Engineer: The starting design is an antibody Fv against a sensory transduction regulator from Bacillales. How does it sit?

Target: MLPDLVHARHLAQLGLLKDILDETGLATNLLEKSEAIPLHVLMAGFQEDKKGRERFLHFSFLPLNDEEIGAIQLLQIYSTLPFHLQEGRRGEVASLLLEINTRLPIGHFGINEQNELHYRYVYSIPATSTFESEEVLEILSLFVYMCDMFAEHVELVASGEADAEQVIQALR

Starting design: VH: QVQLVQSGAEVKKPGASVKVSCKAFGYYFLFSTIHWVRQAPGQGLEWVGWIQVYNEITKYAQKFQGRVTMTRDTSISTAYMELSRLRSDDTAVYYCARLAKRESSKFLDVWGQGTMVTVSS VL: DIQMTQSPSSVSASVGDRVTIACRASQDISNYLNWYQQRPGKAPQLLIYAASTLHSGVPSRFSGSGSGTDFTLTINSLQPEDFATYYCQQEYSTPWTFGGGTKLEIK

Computed backbone of the complex, before any changes:
Amino acid sequence: MLPDLVHARHLAQLGLLKDILDETGLATNLLEKSEAIPLHVLMAGFQEDKKGRERFLHFSFLPLNDEEIGAIQLLQIYSTLPFHLQEGRRGEVASLLLEINTRLPIGHFGINEQNELHYRYVYSIPATSTFESEEVLEILSLFVYMCDMFAEHVELVASGEADAEQVIQALR
Amino acid sequence: QVQLVQSGAEVKKPGASVKVSCKAFGYYFLFSTIHWVRQAPGQGLEWVGWIQVYNEITKYAQKFQGRVTMTRDTSISTAYMELSRLRSDDTAVYYCARLAKRESSKFLDVWGQGTMVTVSS
Amino acid sequence: DIQMTQSPSSVSASVGDRVTIACRASQDISNYLNWYQQRPGKAPQLLIYAASTLHSGVPSRFSGSGSGTDFTLTINSLQPEDFATYYCQQEYSTPWTFGGGTKLEIK
């Protein structure tokens, strides 16, 4: 259970992150916790891919019990991939993602309960700290770089254009 | 302070090429998109195109397709626009400008000082 | 391409006057309309985005209105530093296009 004070701290820290991202010119929107939104979420629109699809990044602090884990805070960075998992392709994509994920220095690709493809990284910081601009921007640049490195491979398998083995062989 | 500083004026002959630089200061250049806009003497503003610094993806207005190339060097926070096969109607001030977004809106919030390119025989 | 038509092409007014500049898009662009000010010999500067939102640091005597195809920039209580050319610009689709400009001359 998260006390109101912890939620207020998370909101304040997301506000600082918003200020950092706003200085880069990215579009940001801070969504406060409500009945419909269980945690504060900072959204950022990110640049277009080769097909002209804008990507969105979501930032939220994961709920931690301070009595059990009090030395760190966990910031989730999450992006839904801008394409769909075709019906019947979950197994093929899952096989590809296992291969891809072993090559990632941060984060992982996944498929959620709604069959949505995503890239997720959980960034830990000390509980008494806040963001260093240069550090968080480098982490974010690595996040989007890794996501884009493999997104097209994932899309080929997700769409049914290629089987996982074909794409895995091409990665080698 | 966020600013864009452009290279100096150029005089070129028809058929030549010009490469204009745009150096960014005071913000995280990698995440920006740089637009290029030109203005012929006594005329209005004309959009040339943009470059996404992060992945070097470009978009050009159709009239410049095949003659314009936009690049960047992230190590020195600099964007470039090269225009080839110059003709006299390419004489203009060329501006670089930073894309900013707020919610669904897009606009150019920081502009370079402009680079005059004169094409004359 | 979306044509942007500004009127008038020029206007003369006195300090303290209210000036209105019109901009028309050749198709519905919702509120994806920006206004820029360009002083002589200088680069353009953003005044207004999203048709009506003032950019940071822009004096409150500037206001924008409109949606769809017809847009207006209004300057209340004109000041000497407002001598400039004003451009509307659509960001609804590429290529981005600008109006032809309205030159404001202070009497």

Analyst: The structures are computer models, and every binding effect is predicted from them rather than measured. Numbering is sequential along each chain.

The heavy chain makes the contacts. In CDR-H1, Phe31 lies against target Thr24, Phe46, Leu137, Leu140 and Ser141, while heavy Tyr28 also meets Leu137. In CDR-H2, Gln52 and Ile57 follow the target from Gln47 to Lys50, and heavy Tyr54 reaches the target helix around Val144. In CDR-H3, Arg98 and Lys101 hydrogen-bond to the target backbone at Glu23 and Gly25.

Engineer: Is heavy T33V predicted to improve binding, or is it a liability?

Analyst: Neither; it's neutral in the model. Threonine hydrogen-bonds to target Gln47, whereas the similarly sized, nonpolar valine rests against it, apparently an even trade. The starting design stays.

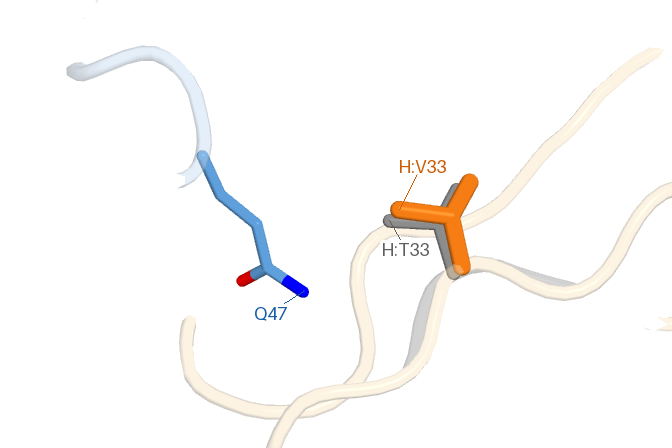
Heavy T33V, with the old side chain in gray, the new one in orange and target Gln47 in blue. The close-ups each come from a single predicted structure, whose polar contacts are dashed; the description keeps to bonds found in a majority of the models.

Engineer: Evaluate heavy L99N: better predicted binder, worse, or equivalent?

Analyst: A far worse predicted binder. Leu99 in CDR-H3 only grazes target Gly25, yet the asparagine variant has no reliable pose. That contact doesn't explain the loss; perhaps leucine supports the loop's shape.

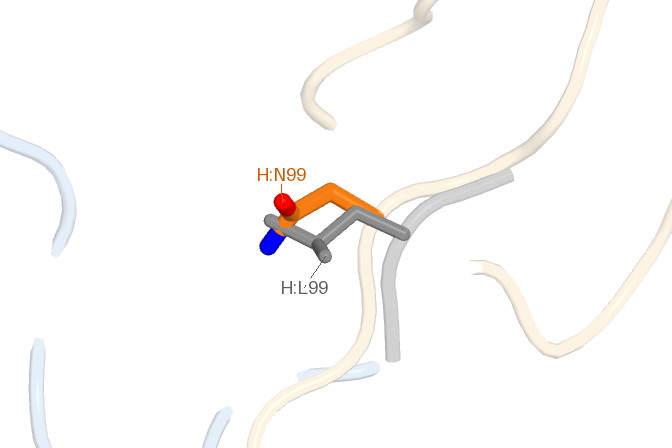
Heavy L99N, with no target residue near enough to draw.

Engineer: How would you characterise the impact of heavy L30K on the bound state?

Analyst: It is predicted to be stabilised, so L30K is carried forward. Leucine at this CDR-H1 position brushes target Gln47 and Ser141, and lysine only brushes Ser141. Such faint contacts leave the gain unexplained.

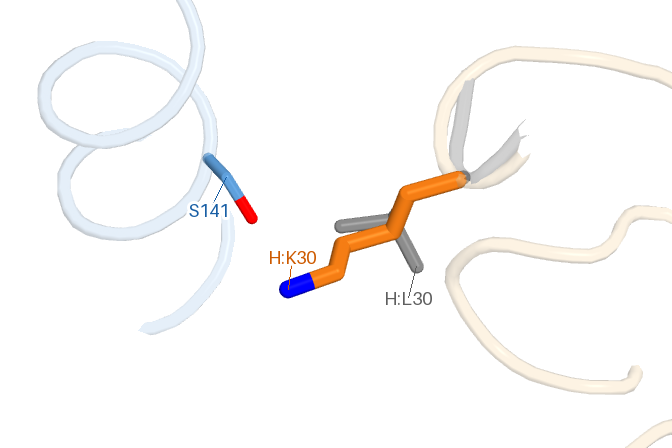
Heavy L30K beside target Ser141.

Engineer: With L30K in place, is heavy T33V expected to bind more strongly or weakly than the best design so far?

Analyst: More strongly, by prediction, and it is kept. Again, a hydrogen bond to target Gln47 gives way to packing. The effect may depend on heavy Lys30, but the contacts don't show why this trial differs from the earlier one.

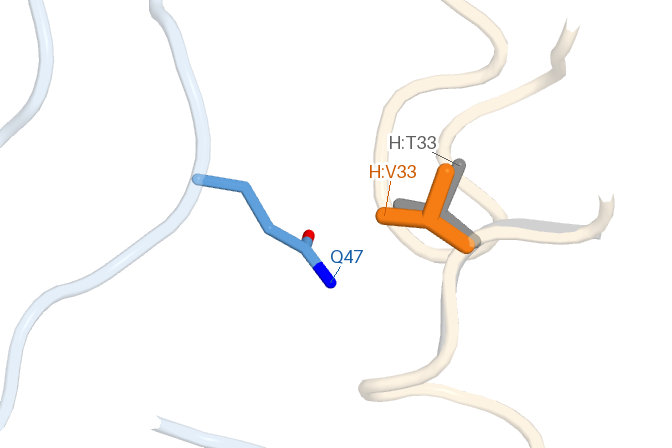
Heavy T33V beside target Gln47.

Engineer: Does heavy F31K help predicted binding, or hurt it?

Analyst: It's a severe predicted liability. Phenylalanine nestles among target Phe46, Leu137 and Leu140, while the lysine variant cannot be placed with confidence. Burying a charge in that hydrophobic patch is probably costly.

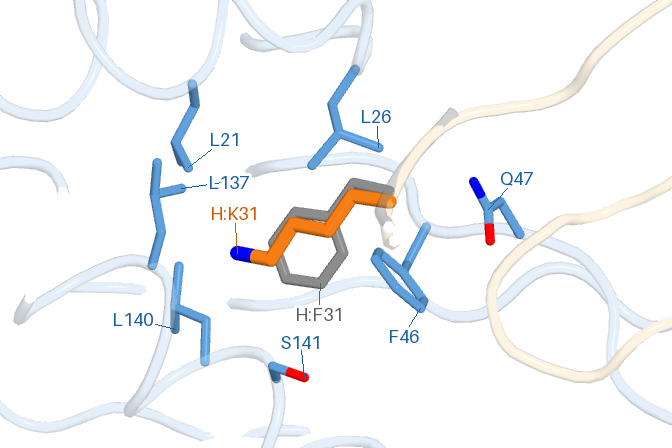
Heavy F31K laid onto the earlier design's pose, with target residues including Phe46, Leu137 and Leu140.

Engineer: Evaluate heavy Y54F: better, worse, or equivalent?

Analyst: A better predicted binder, and the mutation joins L30K and T33V. Tyrosine here contacts target Phe46, Gln47, Val144 and Asp148, and hydrogen-bonds to target Arg55 and Asp148. Phenylalanine gives up those bonds and settles against target Phe46, Ser141, Val144 and Tyr145, while heavy Phe31 picks up target Leu26. Losing the hydroxyl may let the ring fit this largely nonpolar surface more snugly.

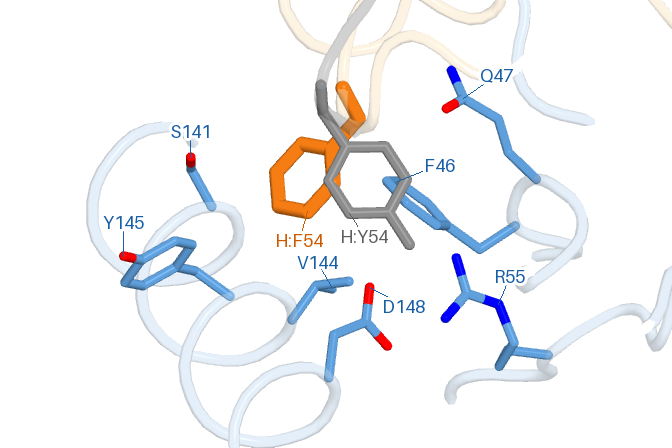
Heavy Y54F with target residues including Phe46, Arg55, Val144, Tyr145 and Asp148.

Engineer: What does heavy Y27M do to the bound state?

Analyst: Its computed stability is about the same, so the mutation isn't kept. Tyrosine in this CDR-H1 position only skims target Glu23, and methionine makes no consistent contact. Heavy Tyr28 gains a hydrogen bond to the target backbone at Leu137, without evident benefit.

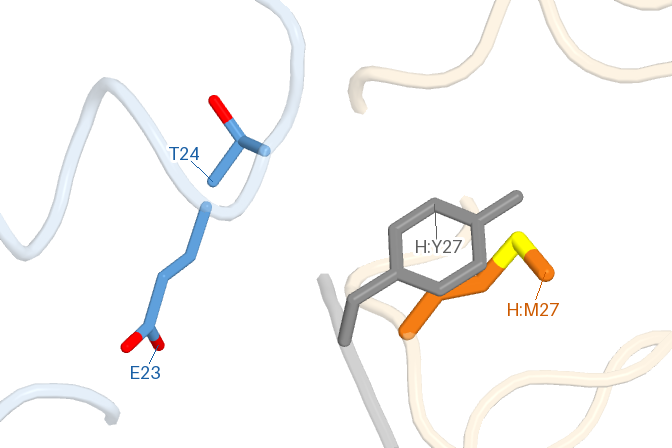
Heavy Y27M near target Glu23 and Thr24.

Engineer: Is heavy F54L a stronger or weaker predicted binder than the best design so far?

Analyst: Weaker in the model. Leucine retains target Ser141 and Val144 but loses Phe46 and Tyr145, suggesting that a ring is better at reaching those aromatic neighbours. A new hydrogen bond from heavy Tyr28 to target Ser141 doesn't compensate.

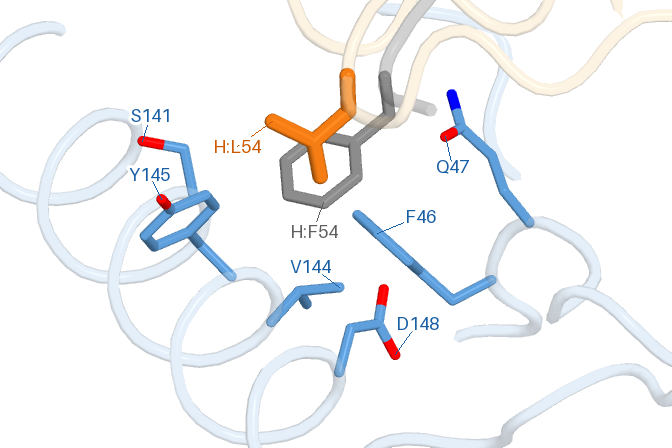
Heavy F54L with target residues including Phe46, Ser141, Val144 and Tyr145.

Engineer: Is heavy V33I an improvement or a liability?

Analyst: Neither; it's predicted to be neutral, and valine stays. Both branched side chains lean on target Gln47, and isoleucine's extra carbon finds no new partner.

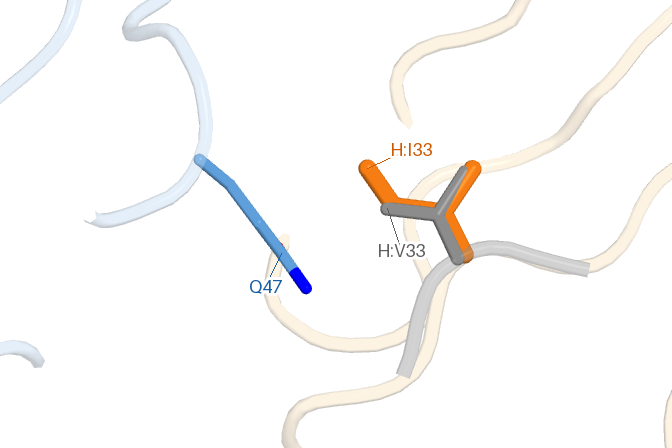
Heavy V33I beside target Gln47.

Engineer: Evaluate heavy F31Y: better, worse, or equivalent?

Analyst: A far worse predicted binder. Tyrosine keeps phenylalanine's contacts and even adds hydrogen bonds to the target backbone at Leu137 and Ser141, so the contacts alone don't explain it. Stripping water from the hydroxyl and fitting it against the helix may cost more than those bonds repay.

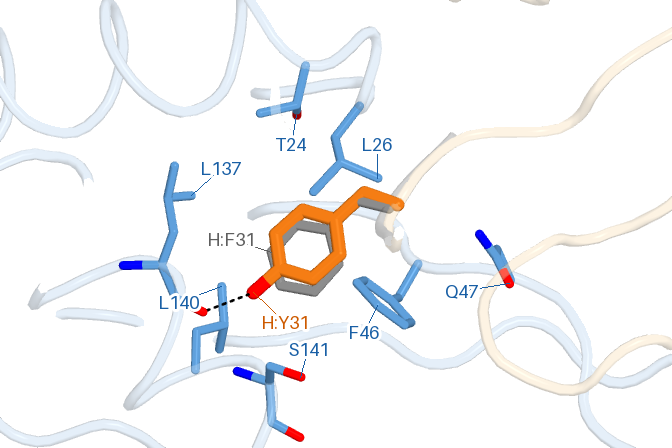
Heavy F31Y with target residues including Phe46, Leu137 and Ser141.

Engineer: How does heavy N55R affect the bound state?

Analyst: It is predicted to be greatly destabilised. Asparagine in this CDR-H2 position hydrogen-bonds to the target backbone at Glu48. Arginine bonds to the backbone at Gln47 as well, touches target Asp49 and forms a salt bridge with target Asp148. But it also comes close to the target's own Arg55, and repulsion between the positive charges may outweigh those additions.

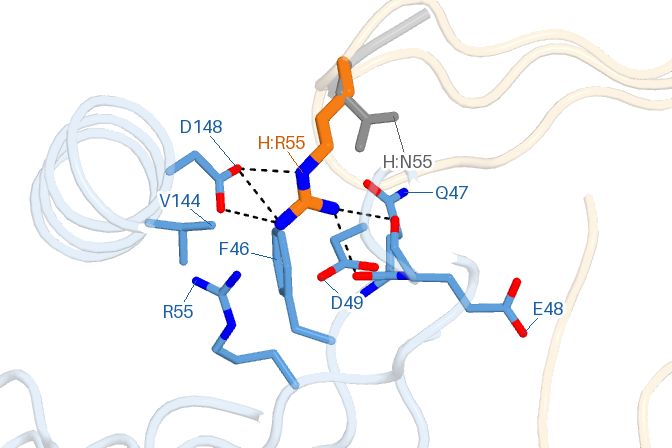
Heavy N55R with target residues including Glu48, Arg55 and Asp148.

Engineer: Does heavy F31L model as a stronger or weaker binder than the best design so far?

Analyst: Far weaker, by prediction. Leucine keeps the backbone hydrogen bond to target Gln47 and the contact with Phe46, but loses Thr24, Leu26, Leu137, Leu140 and Ser141. It seems too small to fill this target pocket, despite being hydrophobic.

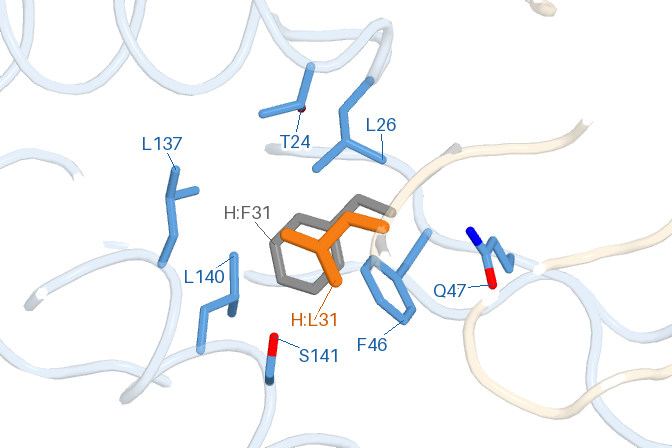
Heavy F31L with target residues including Leu26, Phe46, Leu137 and Leu140.

Engineer: Does heavy S32F improve modelled binding, or is it a liability?

Analyst: It's a predicted liability. Serine's backbone hydrogen bond to target Gln47 is replaced by ring contacts with target Thr24 and Gly25. Heavy Arg98 and Lys101 also lose their bonds to the target backbone, so the bulky ring probably crowds CDR-H3 away.

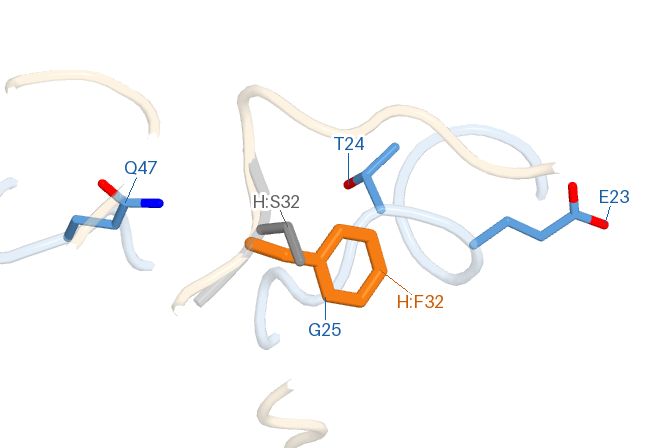
Heavy S32F with target Glu23, Thr24, Gly25 and Gln47.

Engineer: Evaluate heavy F31R: better, worse, or equivalent?

Analyst: A far worse predicted binder, in a different pose. Of phenylalanine's partners, arginine keeps only target Leu137. It now touches target Ile20, forms a salt bridge with Glu23 and hydrogen-bonds to Ser133. These apparently cannot replace a filled hydrophobic pocket.

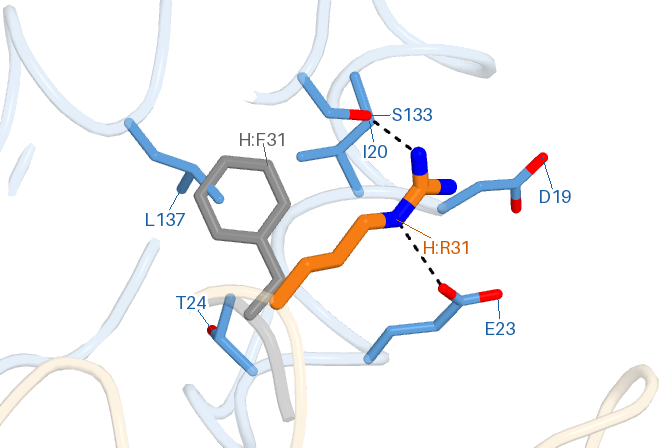
Heavy F31R, with the old binder laid onto the new pose, near target Ile20, Glu23, Ser133 and Leu137.

Engineer: How would you characterise the effect of heavy I57V on the bound state?

Analyst: Its predicted stability is essentially unaltered, so isoleucine stays. Isoleucine touches target Asp49 and Lys50, while the shorter valine reaches only Lys50. The Asp49 contact seems to contribute little.

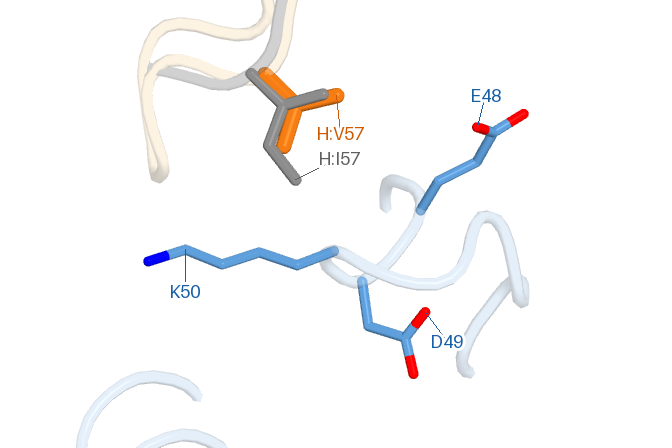
Heavy I57V with target Glu48, Asp49 and Lys50.

Engineer: Is heavy Y28R predicted to be stronger or weaker than the best design so far?

Analyst: Far weaker in the model. Tyrosine lies against target Leu137, whereas arginine yields no dependable pose. A flexible, charged side chain is probably a poor substitute for a ring on that leucine.

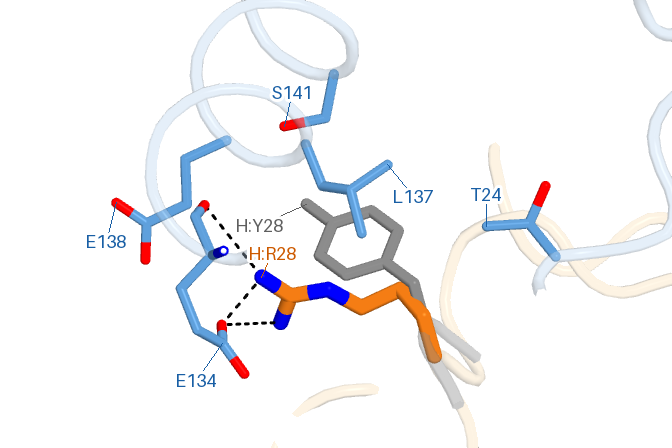
Heavy Y28R with target residues including Glu134, Leu137 and Glu138.

Engineer: Is heavy Y28V an improvement or a liability?

Analyst: A large predicted liability. Valine still meets target Leu137 and adds Thr24, but heavy Phe31 loses target Leu26, and heavy Arg98 loses its bond to the target backbone at Glu23. Tyrosine may help seat the surrounding loops.

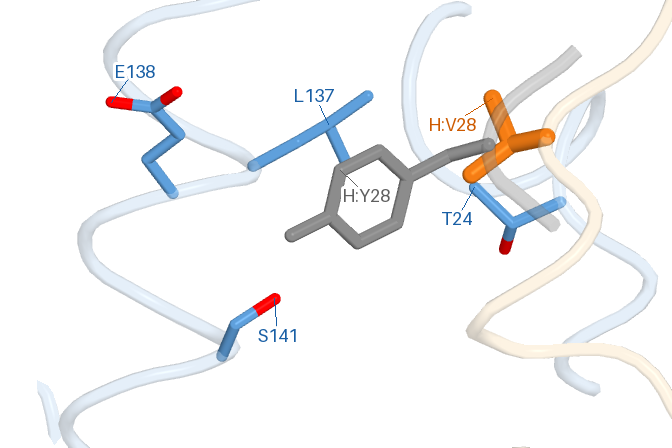
Heavy Y28V with target Thr24, Leu137, Glu138 and Ser141.

Engineer: Which design is best overall?

Analyst: The one carrying heavy L30K, T33V and Y54F. It is predicted to bind far better than the start, with moderate confidence in the modelled interface.

Final design: VH: QVQLVQSGAEVKKPGASVKVSCKAFGYYFKFSVIHWVRQAPGQGLEWVGWIQVFNEITKYAQKFQGRVTMTRDTSISTAYMELSRLRSDDTAVYYCARLAKRESSKFLDVWGQGTMVTVSS VL: DIQMTQSPSSVSASVGDRVTIACRASQDISNYLNWYQQRPGKAPQLLIYAASTLHSGVPSRFSGSGSGTDFTLTINSLQPEDFATYYCQQEYSTPWTFGGGTKLEIK

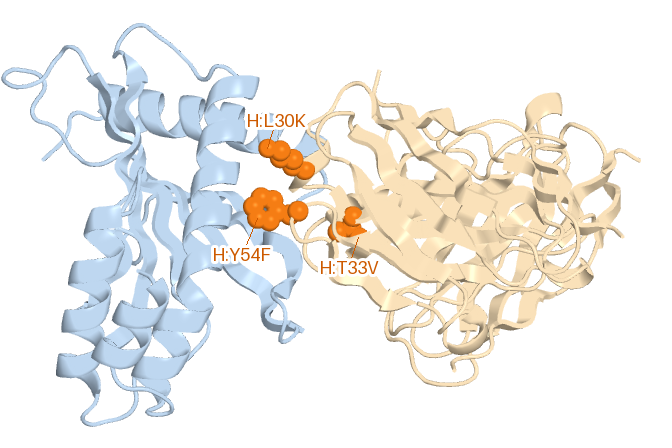
The whole final complex, with the target in pale blue, the binder in pale orange and the side chains from heavy L30K, T33V and Y54F as orange spheres.

Engineer: What does this target want from a binder?

Analyst: The predictions favor aromatic side chains on its hydrophobic surface. Heavy Phe31 fills the pocket around target Phe46, Leu137 and Leu140, heavy Phe54 spans target Phe46, Val144 and Tyr145, and heavy Tyr28 covers target Leu137. At heavy 31 and 54, phenylalanine beats both tyrosine and leucine.

Elsewhere on the heavy chain, they favor Lys30 together with valine or isoleucine at 33, small Ser32 and neutral Asn55 along the target strand, and Leu99 despite its slight contact. Methionine at 27 and valine at 57 are tolerated.

They argue against positive charge at heavy 28, 31 or 55, shrinking the rings at 28, 31 or 54, and bulk at 32. Extra hydrogen bonds or a salt bridge do not by themselves improve predicted binding.